Q: The target is a PilZ domain-containing protein from Sphingomonas, possibly just one domain of it: MSVRFQEPRLATELPAAMILDEGAPIEAALVNFSRHGFRLHVEGRYQAGETFRLEVAGWPRLVGRVIWSDKGRIGCLFDEPPSGKVFTAMCASATGFDRAAF
The starting binder is an antibody Fv: VH: EVQLVESGGVLVKPGGSLKLSCAASGFFFYMYGMSWVRQTPEKRLEWVATIERDGSTTYYTDDVKGRFTVSRDNARNNLFLQMSHLRSEDTGIYYCSRLVFPNDFEFWGRGTTLTVSS VL: DIQMTQSPTSLSVSVGETVTITCRISENNDNDVAWYQQKEGKSPQLLVYADDELDDGVPSRFSGSGSGTQYSLKINSLQSEDFGNYYCQHHHNGLITFGGGTKVEIK
Where do they meet?

A: All structures and outcomes here are predicted, not measured. H: and L: mark the binder's heavy and light chains, each numbered sequentially; unprefixed residues are the target's. CDR-H1 lies against P15–A17, P25–E27 and E55. CDR-H3 meets W59–R61 and a helix bearing V86 and A89, while acidic CDR-L2 faces K85 and R61.

Q: Does H:F27Y/L:E53R weaken or strengthen association?

A: It greatly weakens predicted association, leaving no reliable pose. H:F27 in CDR-H1 only grazes P25, whereas L:E53 in CDR-L2 hydrogen-bonds to S83 and rests against V86. Arginine may be unwelcome near K85, but either replacement could be responsible.

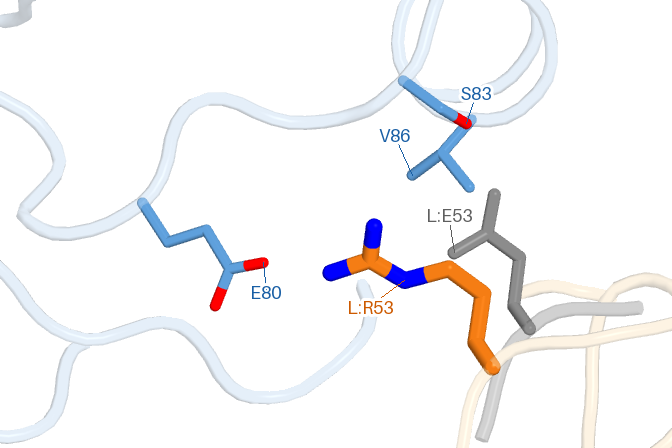
L:E53R near E80, S83 and V86, with the old side chain gray, the new one orange and target residues blue. Here and below, any dashes link polar atoms that lie close in one sampled model; some don't hold up in repeat predictions, and the text doesn't count them.

Q: How does H:Y30M/H:D54M compare with the parent sequence?

A: Its predicted affinity falls far short, and its placement is uncertain. Methionine cannot reproduce the hydrogen bond from H:Y30 to E27. That is the likelier cause, since H:D54 in CDR-H2 has no stable contact to lose.

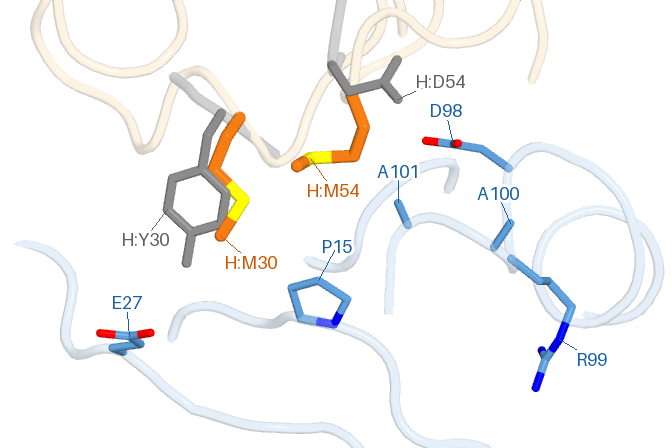
H:Y30M/H:D54M with P15, E27 and D98–A101.

Q: Is H:E52D/H:R53K, in CDR-H2, deleterious?

A: No, it is predicted to be neutral. Both charges are preserved, but the shorter side chains lose a glancing contact with R99 and a salt bridge to D98, respectively. Neither seems essential.

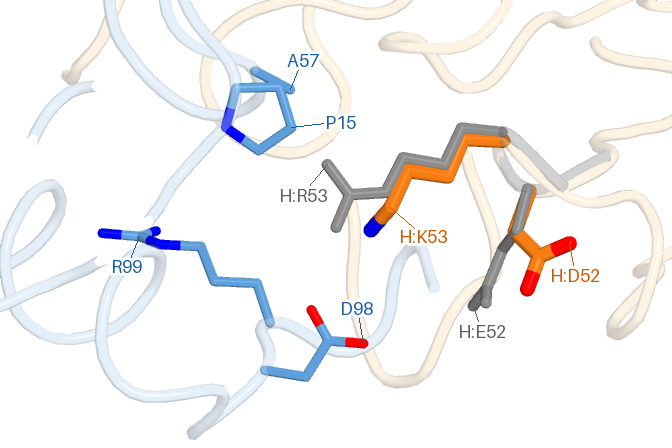
H:E52D/H:R53K with A57, D98 and R99.

Q: Does H:Y30K/H:R53Y bind more tightly?

A: No; modelled binding is much weaker, with no dependable pose. The tyrosine that bonds to E27 and the arginine that pairs with D98 both go. Since that salt bridge appears dispensable, suspicion falls on position H:30, though the new tyrosine could also interfere.

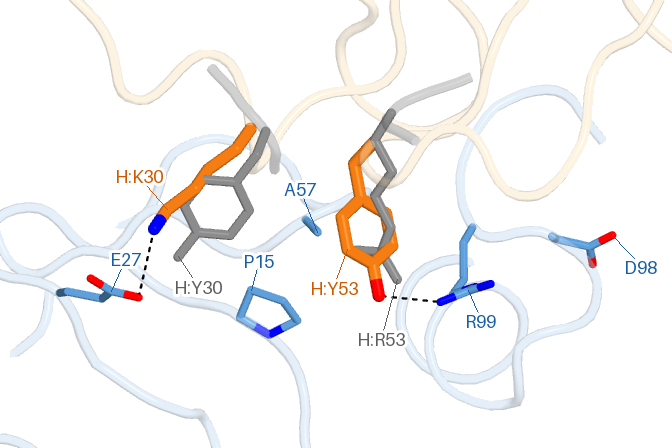
H:Y30K/H:R53Y with P15, E27 and D98.

Q: True or false: H:M31Y strengthens binding.

A: False; predicted binding weakens, and the pose becomes uncertain. Flexible H:M31 in CDR-H1 nestles against P15 and A16, where a rigid aromatic ring may not fit.

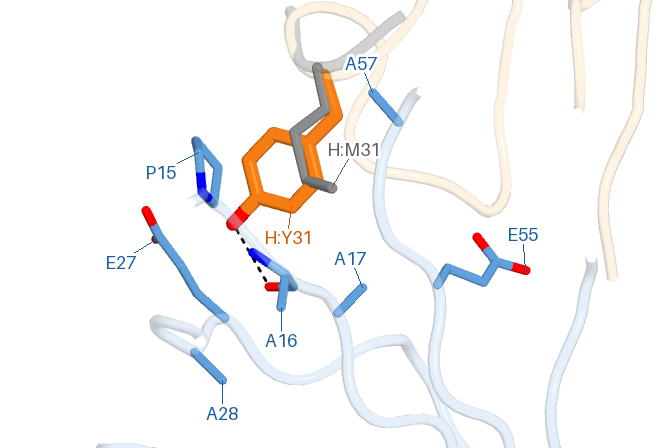
H:M31Y with P15, A16 and A17.

Q: Does L:G94Y, in CDR-L3, weaken or strengthen association?

A: Neither, by prediction. Glycine has no lasting contact, and tyrosine reaches A101. However, the L:A50 backbone hydrogen bond to K85 and the L:D55 salt bridge to R61 disappear, perhaps cancelling the gain.

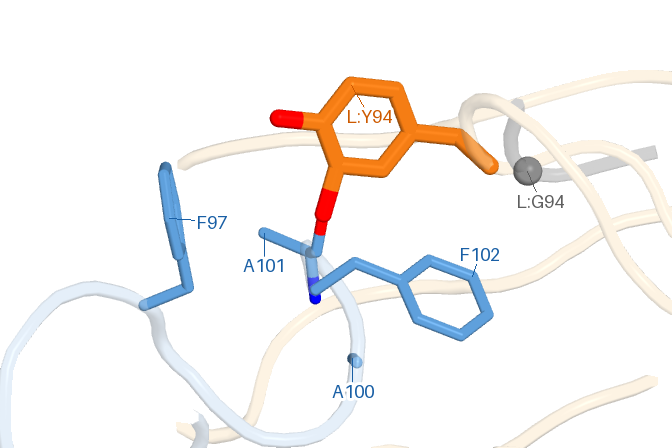
L:G94Y with A100, A101 and F102.

Q: How does H:E106D compare with the parent sequence?

A: It matches it closely in computed affinity. This CDR-H3 residue stops lying against R61 but keeps their salt bridge, so the extra length seems unnecessary.

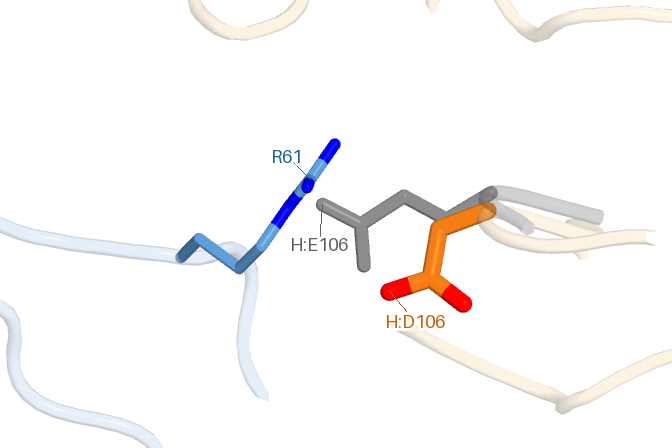
H:E106D with R61.

Q: Is H:D54L/L:A50E deleterious?

A: No, its expected effect is neutral. H:L54 stays clear of the target, like the aspartate. L:E50 in CDR-L2 keeps the hydrogen bond to K85, which uses the backbone and so needs no particular side chain. H:F101 loses contact with V86, apparently at little cost.

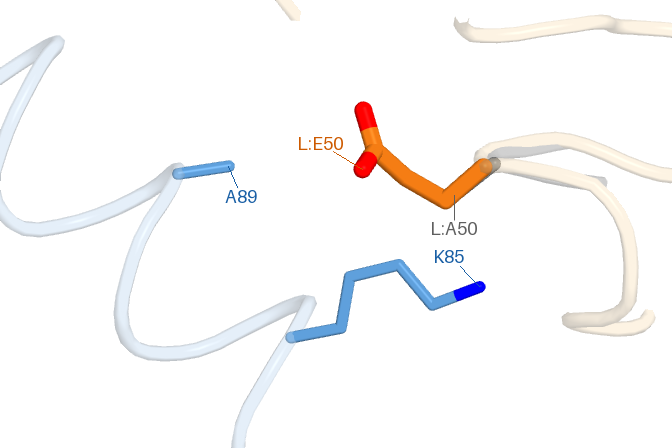
H:D54L/L:A50E, showing L:A50E with K85 and A89.

Q: Does H:F28G bind more tightly?

A: No; predicted binding is far weaker, with no trustworthy placement. The H:F28 ring covers A17, P25, I26 and E27. Glycine removes that largely hydrophobic contact and may also loosen CDR-H1.

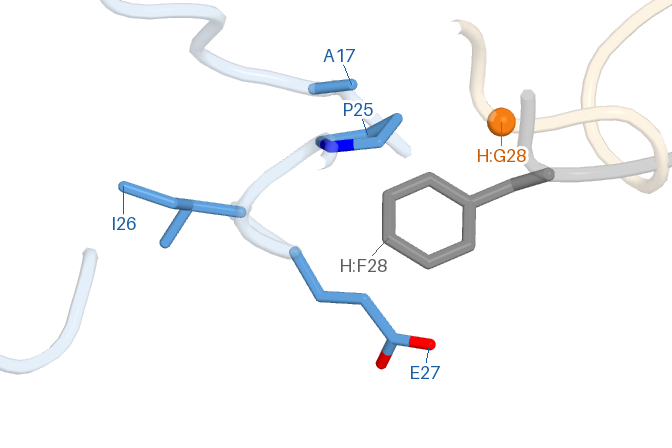
H:F28G with A17, P25, I26 and E27.

Q: True or false: H:P102N, in CDR-H3, strengthens binding.

A: True, predicted binding improves, and this mutant becomes the parent sequence. Proline skims G58, and asparagine merely brushes the target's F102. The gains lie elsewhere: H:M31 reaches A57, H:V100 meets W59, and H:F101 forms a backbone-to-backbone hydrogen bond with G58, although L:A50 loses its bond to K85. Removing proline's constraint may let the loop settle better.

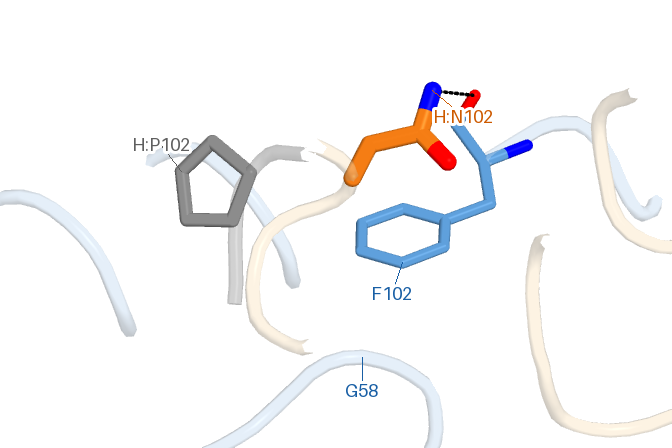
H:P102N with G58 and F102.

Q: On this new parent sequence, does L:G94Y weaken or strengthen association?

A: It weakens it in the model. Neither glycine nor tyrosine holds a stable contact. H:L99 gains F102, L:A50 regains K85, and H:R98 moves away from the like-charged R61, but H:M31 loses V56 and A57. That lost packing may outweigh the rest.

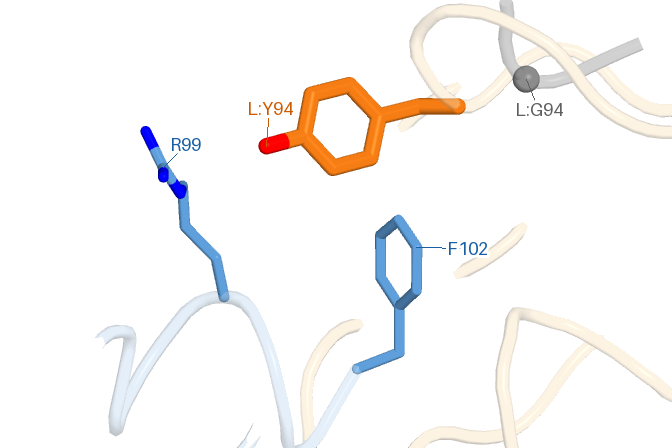
L:G94Y with R99 and F102.

Q: How does H:N102F compare with the parent sequence?

A: It falls short in predicted affinity. Phenylalanine lies against G58, S93 and D98, where asparagine only brushes F102, so added contact does not explain the result. Possibly covering charged D98 with a nonpolar ring is costly.

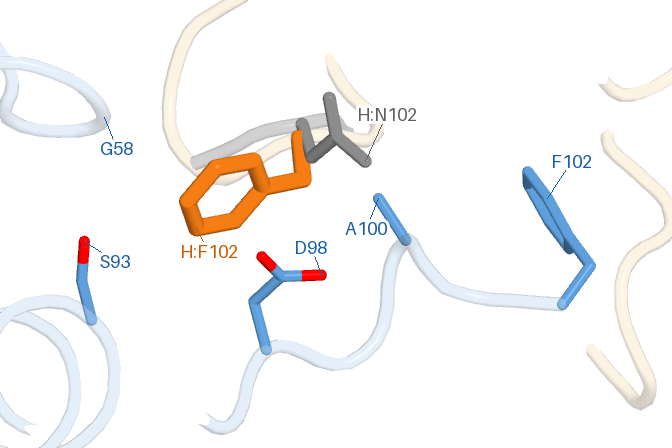
H:N102F with G58, S93 and D98.

Q: Is H:Y30V/H:R98K deleterious?

A: Yes, severely so by prediction, and no convincing pose emerges. In the parent sequence, H:Y30 touches P15 and bonds to E27, while H:R98 in CDR-H3 forms a salt bridge with E55. Valine lacks tyrosine's reach and hydroxyl, and lysine may pair differently; their effects cannot be separated.

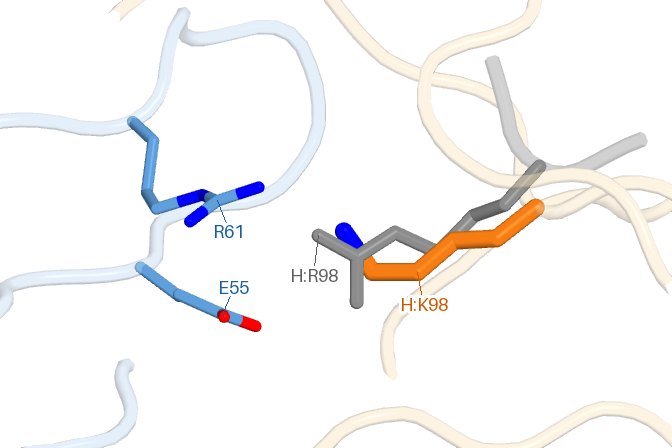
H:Y30V/H:R98K, showing H:R98K with E55 and R61.

Q: Does H:Y32W, in CDR-H1, bind more tightly?

A: Yes, it is predicted to, and it becomes the parent sequence. Tyrosine's hydrogen bond to E55 gives way to tryptophan lying across E55 and G58, suggesting that a broad ring suits this surface. L:A50 also recovers its bond to K85, and H:R98 moves clear of R61.

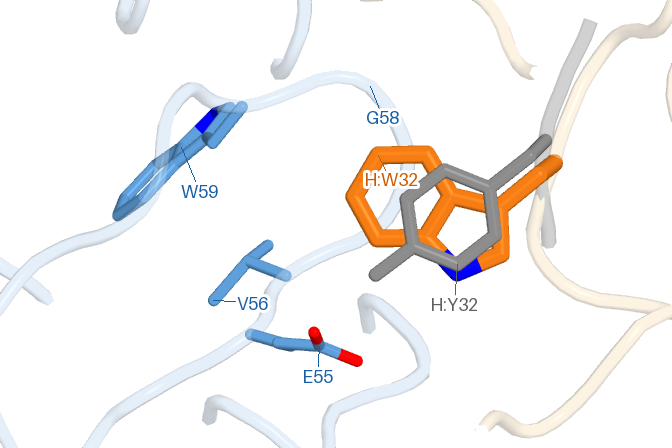
H:Y32W with E55, V56, G58 and W59.

Q: True or false: H:F107G strengthens binding.

A: False; computed binding is much weaker. The CDR-H3 phenylalanine leans on R61, and glycine offers no contact. H:W32 shifts from G58 to V56 and A57, H:M31 loses both of those, and H:R98 approaches R61 again. The ring may therefore support the surrounding loops.

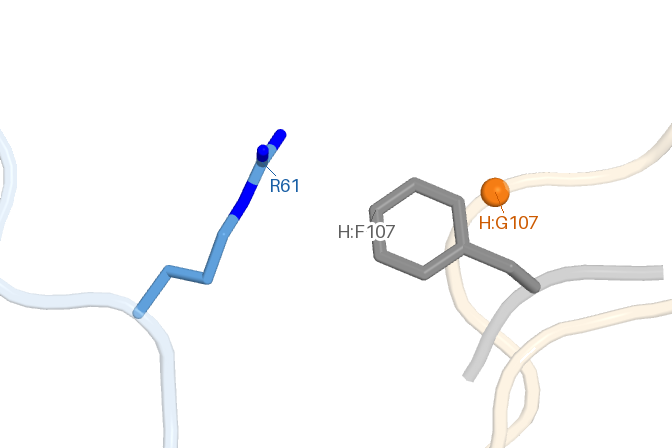
H:F107G with R61.

Q: Does H:F29L/L:G94Y weaken or strengthen association?

A: It strengthens predicted association, and both replacements enter the parent sequence. Position H:29 in CDR-H1 has no stable target contact before or after. L:G94, by now hydrogen-bonded backbone to backbone with F102, becomes a tyrosine resting on A100 and A101. H:W32 gains W59, while H:E106 and L:D55 lose their salt bridges to R61. L:G94Y alone did not help earlier parent sequences, so the gain may depend on H:F29L or the tryptophan already present.

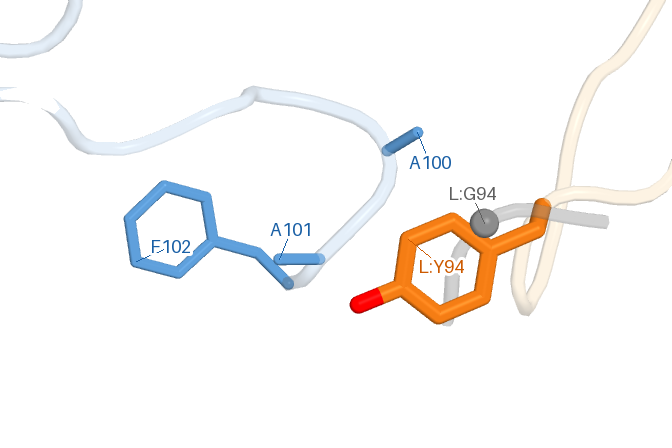
H:F29L/L:G94Y, showing L:G94Y with A100, A101 and F102.

Q: How does L:D32P compare with the parent sequence?

A: Its predicted affinity is about the same. The CDR-L1 aspartate only skims R99, so little seems lost when proline makes no lasting contact.

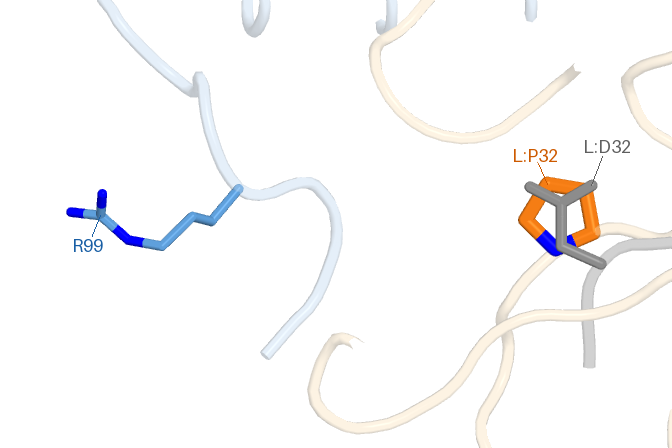
L:D32P with R99.

Q: Which design is best overall?

A: The one carrying H:F29L/H:Y32W/H:P102N/L:G94Y, with a confidently modelled interface and far better predicted binding than the start: VH: EVQLVESGGVLVKPGGSLKLSCAASGFFLYMWGMSWVRQTPEKRLEWVATIERDGSTTYYTDDVKGRFTVSRDNARNNLFLQMSHLRSEDTGIYYCSRLVFNNDFEFWGRGTTLTVSS VL: DIQMTQSPTSLSVSVGETVTITCRISENNDNDVAWYQQKEGKSPQLLVYADDELDDGVPSRFSGSGSGTQYSLKINSLQSEDFGNYYCQHHHNYLITFGGGTKVEIK

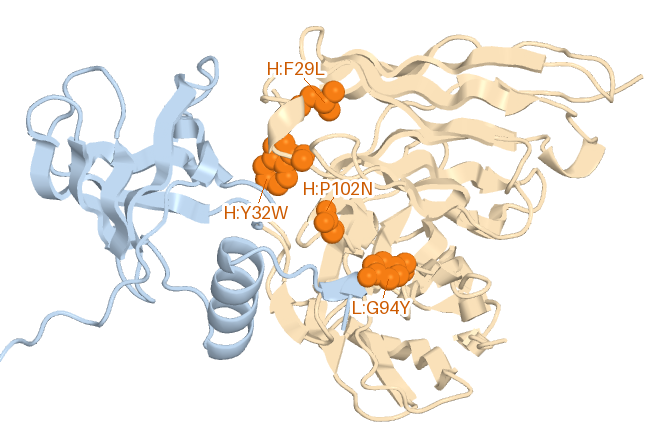
The final complex, with the target pale blue, the binder pale orange and side chains that differ from the start as orange spheres.

Q: What does this target want from a binder?

A: The predictions favor a close-fitting CDR-H1: an aromatic ring at H:28 over A17 and P25–E27, flexible methionine at H:31, and tryptophan at H:32 across E55, G58 and W59. Tyrosine at H:30, bonding to E27, looks worth keeping, though it was only replaced in pairs.

In CDR-H3, they favor asparagine over proline or phenylalanine at H:102; in the final model it hydrogen-bonds to D98. H:V100 and H:F101 cover W59 and P60, the latter also reaching A89, M90 and S93, and H:R98 pairs with E55. On the light chain, acidic CDR-L2 residues meet S83, K85 and R53, while tyrosine at L:94 appears useful only in some backgrounds.

They disfavor glycine in place of the rings at H:28 or H:107, and tyrosine at H:31. Several salt bridges to D98 and R61 appear expendable, and extra contact alone does not ensure better predicted binding.